The starting design is a 121-residue nanobody against a MaoC family dehydratase from Sphingomonadales. Every contact and outcome here reflects how a structure prediction model sees the interface, and none is a laboratory measurement.

Target sequence: MVAGSPLPVLEVSISRQDLVRYAGVADDYLPRHWDQAMMQEQGFPDVVVHGWLGTAHLLRAVGQVLSPDEWSLSQYSVRYRRPLYPGMVTCEGEVIAAEPGIRRVSARMLDCDRNVATTAELLYGARTVTNAV

Starting binder sequence: QVQLQESGGGLVQAGGSLRLSCAASRSITDDYNMNWYRQPPGMQRELVATIMPGDSTYYADSVKGRFTISRDRARNTVYLQMNSLKPEDTGVYYCNARDPDDYDLNPPSYWGQGTQVTVSS

This is the structural model for those sequences.
């Protein structure tokens, strides 16, 4: 893996039911995630996906190439650029630095129009393997 | 401050068409959720259609297939094409601009003054 290497593209369907389930898991019941009528009164066509649910999908996409068994996330910076609504979303990214024991990743979540909704800069360190070394 | 001006309302027979326009005083239609609401006589205002910055659209179930929202970026104008109009579509139609990057549901959005649409049977 070298700097500039693209990550595999991951497409995810996020439903309103997924938001209800995540609200329970995260103890985050803010009405913006479930009250569609209120959101429409405020000029938004739908409820919005929790920021951390979207980020969790980004981390899962990176984990397909930086296995959690081998790599540990040591630093992250996440920015929520636009609301993410339920529907089909796309995770994309690339390795921007690849040094021994270090990986830096730039990742983003795209909405169905391919607008960037969330950006992340992620820094991974290699895990110490206690039994295999 | 953004100013929104609606036009194109009027009286039309059932089955007819109208095109509403919403002109913005500056270039914001690319960055905001641009909404059309309507207020039927004696009823609460309801969201009819939205066009989002990436051109995704939303339509209320009552207007799907009959109404089309669109945007002319060069003219800072949003349109609502209303076809197959019904008496139930009668009301005051309002243009609204909502900054989608502000998740606080309390900040002000921008509203037009409204344009009357009357659909006679």
């Amino acid at each position: 893996m070298v700097a500039g290497s693209p990550l595999p593209v991951l497409e995810v369907s996020i439903s309103r039911q997924d938001l209800v389930r995540y609200a329970g898991v995260a103890d985050d019941y803010l009405p913006r995630h479930w009250d569609q009528a209120m959101m429409q009164e405020q000029g938004f066509p739908d409820v919005v996906v929790h920021g951390w649910l979207g980020t969790a999908h980004l981390l899962r996409a990176v984990g397909q190439v930086l296995s959690p068994d081998e790599w540990s996330l040591s630093q992250y910076s996440v920015r929520y650029r636009r609301p993410l609504y339920p529907g089909m979303v796309t995770c994309e990214g690339e390795v921007i630095a690849a040094e021994p024991g270090i990986r830096r990743v730039s990742a983003r979540m795209l909405d169905c129009d391919r607008n960037v909704a969330t950006t992340a800069e992620l820094l991974y360190g290699a895990r110490t393997v206690t039994n295999a070394v | 401050q953004v100013q929104l001006q609606e036009s194109g309302g009027g009286l039309v027979q059932a089955g007819g068409s109208l095109r509403l326009s919403c002109a913005a005083s500056r270039s914001i239609t690319d960055d905001y959720n641009m909404n059309w609401y309507r207020q039927p006589p004696g009823m609460q205002r309801e969201l009819v259609a939205t066009i989002m910055p990436g051109d995704s659209t939303y339509y209320a179930d009552s207007v799907k297939g009959r109404f089309t929202i669109s945007r002319d970026r060069a003219r800072n104008t949003v349109y609502l094409q209303m076809n197959s109009l019904k008496p139930e579509d009668t009301g005051v139609y309002y243009c609204n601009a909502r900054d989608p990057d502000d998740y606080d549901l309390n900040p002000p959005s921008y509203w037009g003054q409204g344009t009357q649409v009357t659909v006679s049977s």

Numbering is sequential along each chain, without an antibody scheme, and residues belong to the binder unless marked as the target's. The binder sits mostly on loops. Asn33 and Asn35 of CDR1 and framework Tyr37 hydrogen-bond to the backbone of target Gly43. In CDR2, Thr50, Met52 and Tyr58 surround target Pro45, while Ser56 hydrogen-bonds to target Asp113. CDR3 lays Arg98 against target Gly43 and Phe44, and Pro100 and Tyr103 against target Pro83.

The first candidate is p.Pro53Arg/p.Gly54Ala/p.Ser56Asp. Pro53 and Gly54 graze target Arg82 and Asn115, and Ser56 holds target Asp113 through both backbone and side chain. Scoring these substitutions suggests far poorer binding, and the starting design remains the incumbent. No reliable pose emerges. Repulsion between Asp56 and target Asp113 is plausible, though reshaping the turn may also matter.

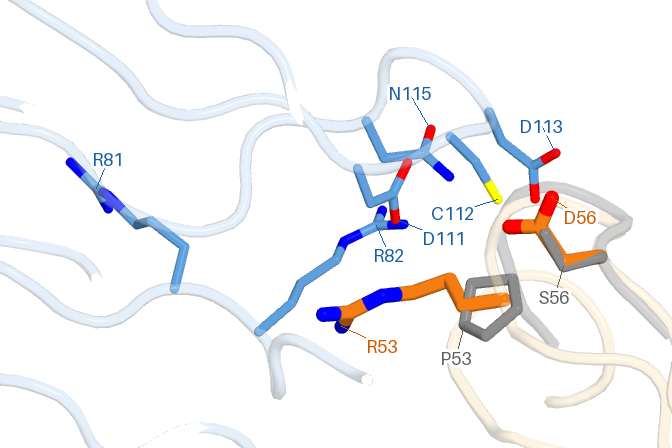
Substitutions p.Pro53Arg/p.Ser56Asp near target Arg82, Asp113 and Asn115, with old side chains gray, new ones orange and target residues blue. Only one of the repeated predictions is pictured each time, with dashes for its possible hydrogen bonds; the text goes by what most predictions agree on, which may be fewer bonds.

In CDR3, p.Pro100Val/p.Asp102Tyr/p.Ser109Gly replaces a proline resting on target Pro83, an aspartate brushing target Phe44 and a serine without a steady partner. Affinity is estimated to be higher than the incumbent's, so all three carry forward. Val100 keeps the proline's contact, Tyr102 lies against target Tyr80, and the Asp30 backbone gains a hydrogen bond to target Arg82. The aromatic pairing probably contributes, although it is not tested alone.

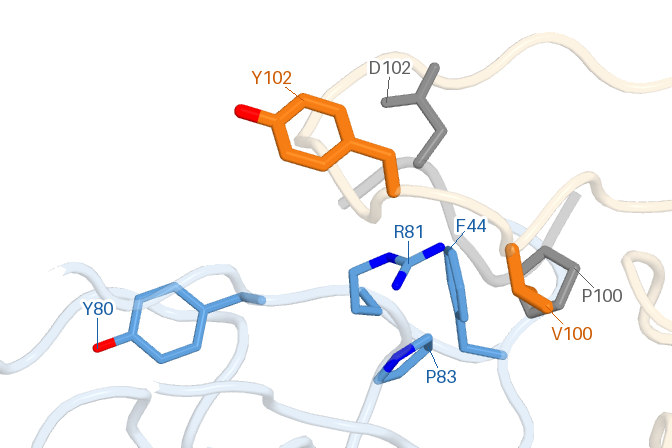
Substitutions p.Pro100Val/p.Asp102Tyr beside target Phe44, Tyr80, Arg81 and Pro83.

Next comes p.Asp55Gly/p.Asp99Asn/p.Leu105Met. Asp55 skims target Asp113, Asp99 has no stable contact, and Leu105 now leans on target Arg32. With these applied, binding is expected to strengthen, and the candidate becomes the incumbent. The Gly55 backbone hydrogen-bonds to target Asp113, Asn99 just reaches target Phe44, and Met105 meets target Met39. Removing a negative charge beside target Asp113 may be part of the benefit.

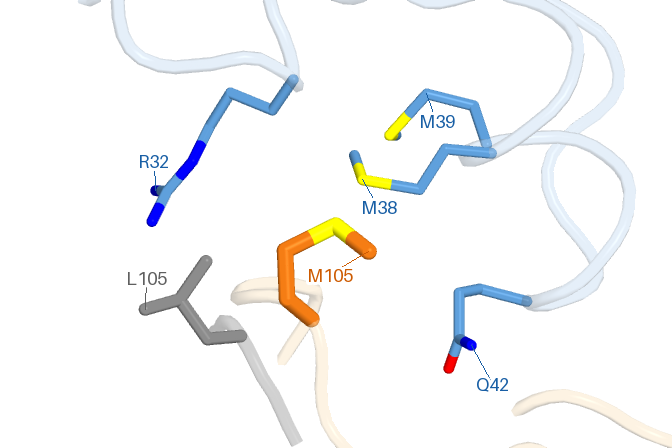
Substitution p.Leu105Met among target Arg32, Met38, Met39 and Gln42.

Candidate p.Pro53Phe/p.Ser56Tyr puts aromatic rings where proline grazes target Arg82 and Asn115 and serine bonds to target Asp113. As a result, much predicted affinity is lost, and the incumbent stays. The binder cannot be placed with confidence, perhaps because the rings crowd a closely fitted turn.

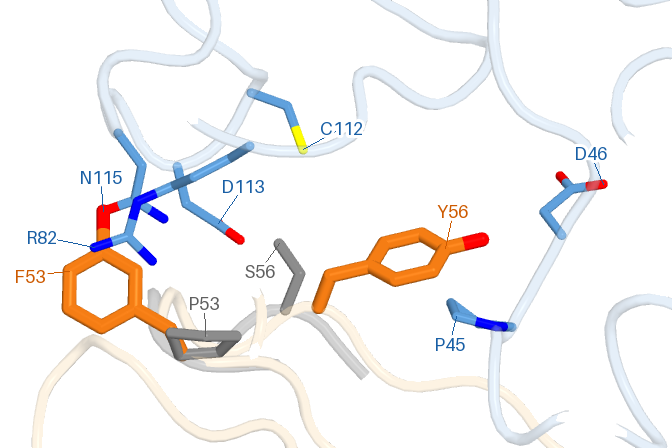
Substitutions p.Pro53Phe/p.Ser56Tyr near target Pro45, Arg82, Asp113 and Asn115.

In p.Gly54His/p.Tyr103Ile/p.Met105Asn, the outgoing glycine lightly touches target Asp113 and Asn115, the tyrosine brushes target Tyr80, and the methionine rests on target Met39. Scoring suggests poorer binding, so the set is dropped. His54 hydrogen-bonds to target Arg82 and Asn115, and Ile103 contacts target Tyr80 and Arg82. However, Asn105 finds no steady partner and Ser56 loses its backbone bond to target Asp113, losses that may outweigh the additions.

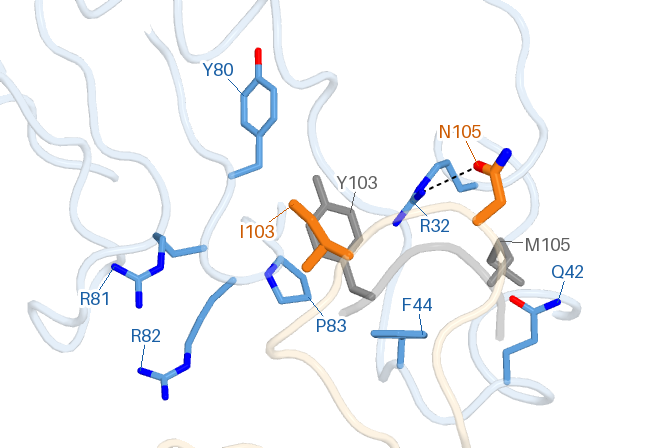
Substitutions p.Tyr103Ile/p.Met105Asn with target Arg32, Phe44, Tyr80 and Arg82.

Candidate p.Asp30Tyr/p.Thr50Tyr/p.Gly55Glu enlarges three residues. The Asp30 and Gly55 backbones bond to target Arg82 and Asp113 respectively, and Thr50 sits against target Pro45. Estimated affinity is far below that of the incumbent, which stands. With no dependable pose, the reasons are conjecture: Tyr50 may not fit, and Glu55 returns an acid to the vicinity of target Asp113.

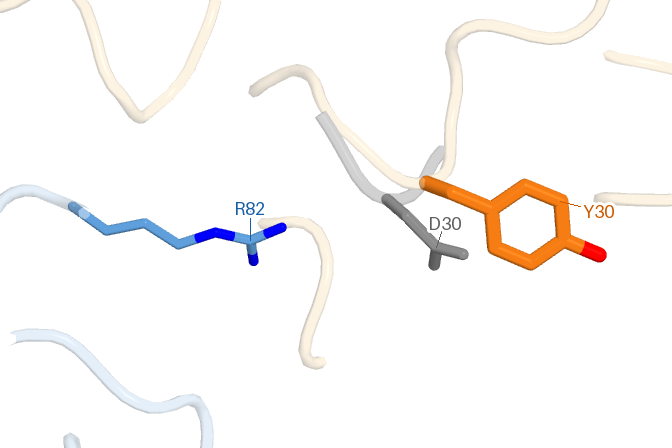
Substitution p.Asp30Tyr beside target Arg82.

The pair p.Asn106Gly/p.Pro107Glu changes CDR3 residues that make no lasting contact with the target. When it is applied, modelled binding strengthens, and both substitutions are kept. Neither new residue engages the target, but Val100 gains contact with target Phe44. The contacts explain little here, though a more flexible loop may settle more easily.

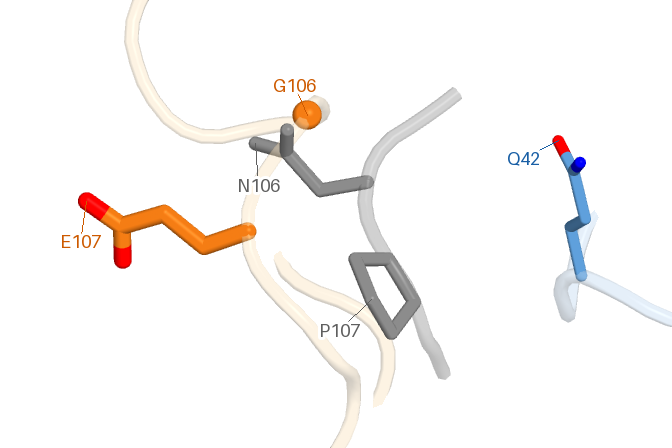
Substitutions p.Asn106Gly/p.Pro107Glu with target Gln42.

Candidate p.Asp30Thr/p.Ser56Asn/p.Val100Tyr alters the hydrogen-bond partners of target Arg82 and Asp113, along with the valine lying on target Phe44 and Pro83. Predicted affinity falls sharply as a result, leaving the incumbent in place. The pose is uncertain. Tyrosine may be too large for the valine's space, or asparagine may fail to reproduce the serine's bonding geometry.

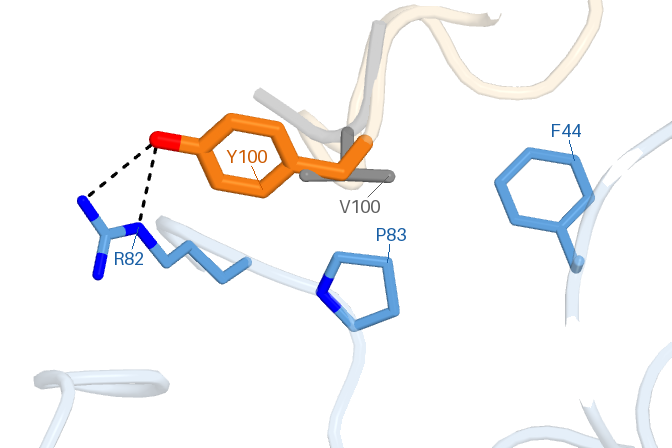
Substitution p.Val100Tyr among target Phe44, Arg82 and Pro83.

With p.Asp30Gly/p.Tyr58Phe/p.Arg98Val, each outgoing residue makes a hydrogen bond: Asp30 to target Arg82, Tyr58 to target Gln40, and Arg98 to the backbone of target Gln42. Scoring points to poorer binding, and the candidate is set aside. Gly30 keeps its backbone bond, while Phe58 and Val98 retain their packing but lose their hydrogen bonds. Val100 and Tyr102 both gain contact with target Arg82. The missing Tyr58 hydroxyl is one possible cost, but this candidate cannot separate the three changes.

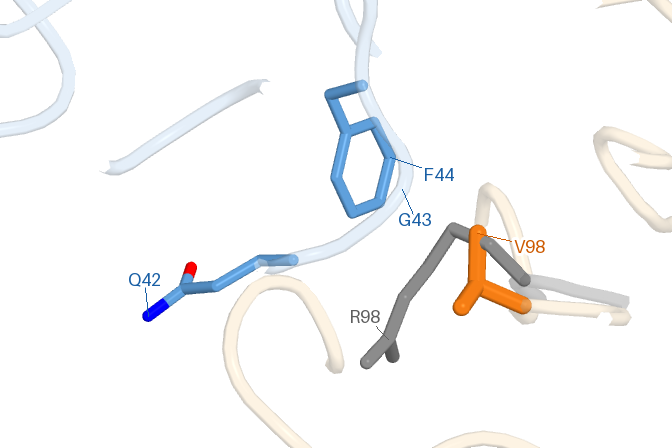
Substitution p.Arg98Val against target Gln42, Gly43 and Phe44.

Next, p.Ser56Tyr/p.Tyr102Asn replaces the serine bonded to target Asp113 and a tyrosine that now lies on target Tyr80 and Arg81, pairing backbone to backbone with the latter. Affinity is estimated to be much lower than the incumbent's, and neither is kept. Tyr56 contacts target Cys112 and Asp113 and retains the backbone bond, but the side-chain bond is gone. Asn102 disengages, and the bonds from Asn33 to target Gly43 and Tyr58 to target Gln40 disappear, suggesting a disturbance across the interface.

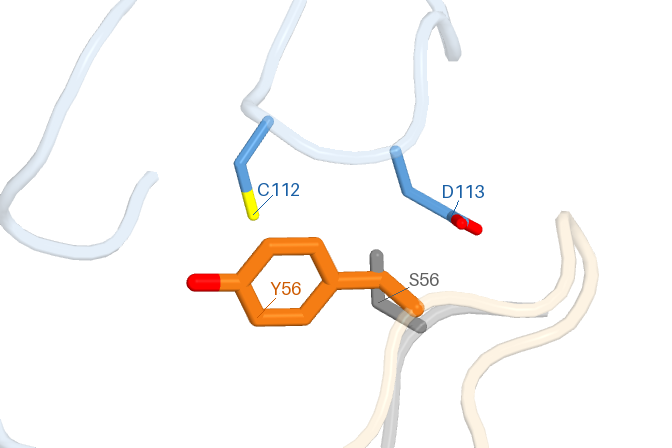
Substitution p.Ser56Tyr beside target Cys112 and Asp113.

Candidate p.Gly54Asn/p.Gly55Asn adds side chains to two glycines that at this stage only skim target Asp113, with Gly54 also near target Asn115. Binding is expected to weaken greatly, so the incumbent stays. Asn54 hydrogen-bonds to target Asn115, but Asn55 has no steady contact, Thr50 leaves target Pro45, and Ser56 loses its backbone bond. Glycine may allow this turn a closer approach.

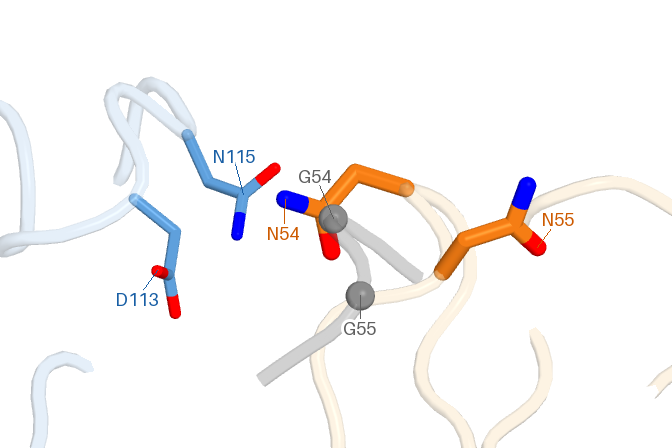
Substitutions p.Gly54Asn/p.Gly55Asn near target Asp113 and Asn115.

In p.Asp30Trp/p.Pro53Ser/p.Arg98Ser, the aspartate bonds to target Arg82, the proline grazes it, and the arginine spans target Gln42 to Phe44. The result is a large loss of computed affinity, and nothing carries forward. No trustworthy pose is available to show which change is responsible.

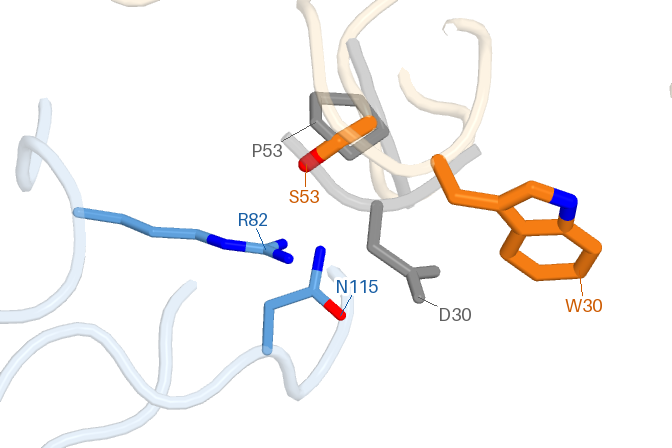
Substitutions p.Asp30Trp/p.Pro53Ser with target Arg82 and Asn115.

Candidate p.Gly54Asn/p.Val100Ile/p.Asp101Gln changes the glycine near target Asp113 and Asn115, the valine on target Phe44 and Pro83, and an aspartate brushing target Arg81. Scoring suggests much poorer binding, and the incumbent holds. Asn54 bonds to target Asp113 and Asn115, and Ile100 extends its packing to target Arg82. Yet Asn33 loses its bonds to target Gly43 and Tyr85, and Thr50 leaves target Pro45. Both Asn54 candidates share that last loss, so new bonds at the edge may pull the binder off the center.

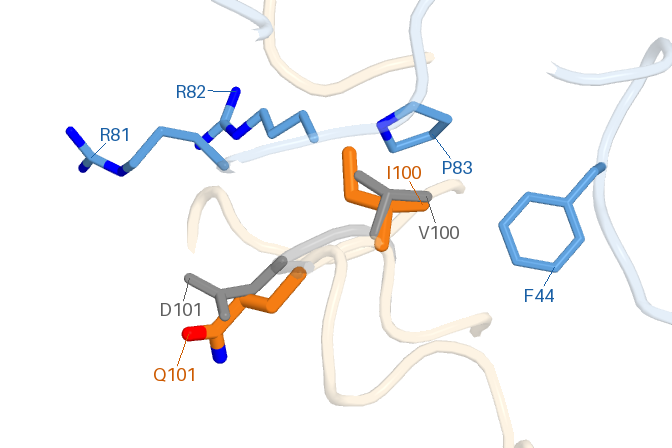
Substitutions p.Val100Ile/p.Asp101Gln among target Phe44, Arg81, Arg82 and Pro83.

Then comes p.Asp30Gly/p.Thr50Glu/p.Gly54Lys/p.Asp101Gly. Asp30 bonds to target Arg82 and Thr50 rests on target Pro45, while Gly54 and Asp101 make only glancing contacts. Affinity is estimated to be far lower than the incumbent's, and the set is discarded. The prediction settles on no clear pose. Burying a charge against target Pro45 could be costly, as could losing the turn's glycine.

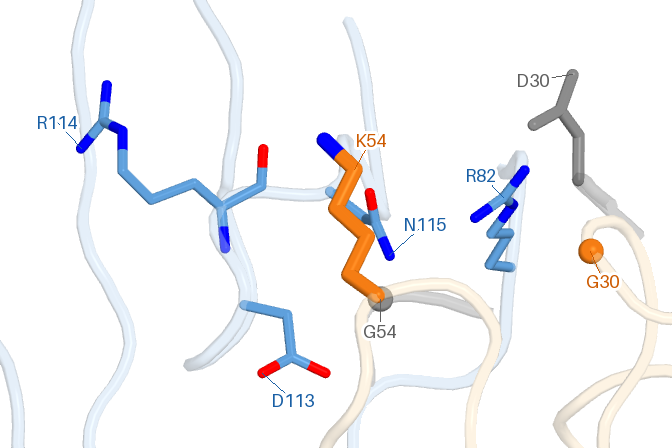
Substitutions p.Asp30Gly/p.Gly54Lys near target Arg82, Asp113, Arg114 and Asn115.

In p.Thr29Ser/p.Asp30Ser/p.Arg98Val/p.Asp104Leu, Thr29 and Asp104 lack steady contacts, Asp30 bonds to target Arg82, and Arg98 bonds to target Gln42 while covering target Gly43 and Phe44. With these applied, binding is predicted to strengthen, making this the incumbent. Ser30 keeps the backbone bond and Val98 keeps the packing, while Ser29 and Leu104 stay unengaged. Val100 shifts from target Phe44 and Pro83 to target Arg82, which Tyr102 also reaches, and Tyr103 settles on target Tyr80. This repacking may explain the gain, though no single substitution can be credited. The arginine's hydrogen bond appears dispensable, which casts suspicion on Phe58 or Gly30 in the earlier Val98 candidate.

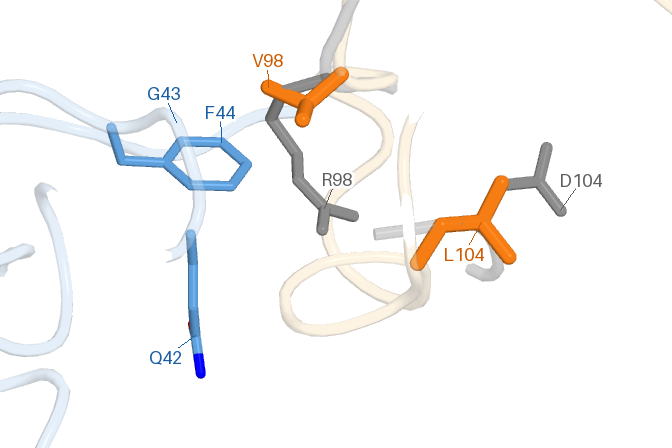
Substitutions p.Arg98Val/p.Asp104Leu with target Gln42, Gly43 and Phe44.

Candidate p.Asp31Asn/p.Thr50Tyr/p.Asn99Glu replaces an aspartate now salt-bridged to target Arg82, the threonine on target Pro45 and an asparagine grazing target Phe44. Much predicted affinity is lost as a result, and the incumbent stays. There is no reliable pose, but neutral Asn31 cannot form a salt bridge, and Tyr50 may again be too bulky.

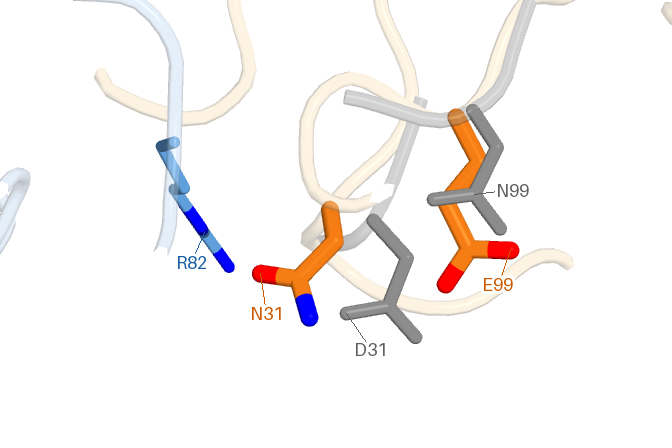
Substitutions p.Asp31Asn/p.Asn99Glu with target Arg82.

In p.Asp31Ala/p.Asn33Ala/p.Pro53Ser/p.Asn99Asp, the outgoing Asp31 pairs with target Arg82, Asn33 bonds to target Gly43 and Tyr85, and Pro53 and Asn99 touch the target only lightly. Scoring suggests far poorer binding, and the substitutions are not adopted. The binder's placement is unresolved. Alanine can make neither the salt bridge nor the side-chain hydrogen bonds, which is a likely part of the cost.

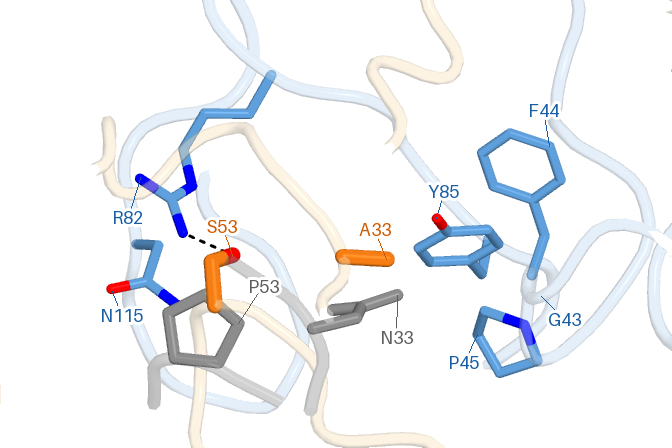
Substitutions p.Asn33Ala/p.Pro53Ser near target Gly43, Arg82, Tyr85 and Asn115.

The best design overall is the last incumbent, predicted to bind far better than the start. It combines p.Thr29Ser/p.Asp30Ser in CDR1, p.Asp55Gly in CDR2, and p.Arg98Val/p.Asp99Asn/p.Pro100Val/p.Asp102Tyr/p.Asp104Leu/p.Leu105Met/p.Asn106Gly/p.Pro107Glu/p.Ser109Gly in CDR3.

Final binder sequence: QVQLQESGGGLVQAGGSLRLSCAASRSISSDYNMNWYRQPPGMQRELVATIMPGGSTYYADSVKGRFTISRDRARNTVYLQMNSLKPEDTGVYYCNAVNVDYYLMGEPGYWGQGTQVTVSS

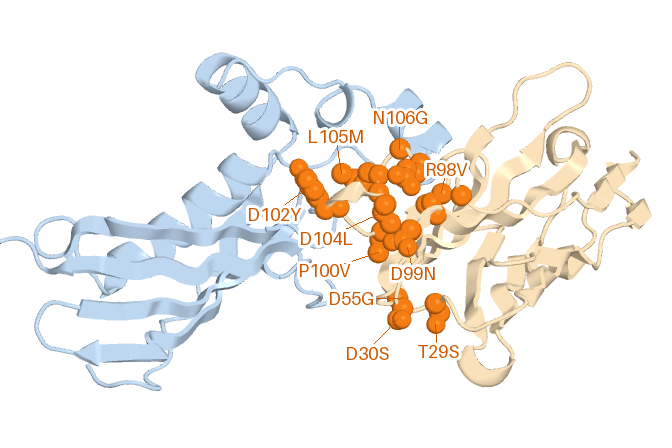
The final complex, with the target pale blue, the binder pale orange and side chains that differ from the start as orange spheres.

The predictions favor a binder that meets the backbone of target Gly43 with polar side chains (Asn33, Asn35 and Tyr37) and surrounds target Pro45 with uncharged ones (Leu47, Thr50, Met52 and Tyr58). Beside target Asp113, they favor a compact turn of Pro53, Gly54 and Gly55, followed by the small hydroxyl of Ser56. Target Arg82 takes a salt bridge from Asp31 and a backbone bond from position 30. In CDR3, the preference is for hydrophobic and aromatic packing: Val98 on target Gly43 and Phe44, Val100 on target Arg82, Tyr102 and Tyr103 on target Tyr80, and Met105 among target Arg32, Phe44, Val48 and Pro83.

The predictions disfavor bulk or charge at binder position 50, replacing Pro53, Gly54 or Ser56, acids facing target Asp113, and stripping the polar groups from Asp31 and Asn33. Because every candidate changes several residues, these preferences are inferred from combinations. Across them, extra contacts at the rim do not improve predicted binding when they come with the loss of established hydrogen bonds to target Gly43 or Asp113.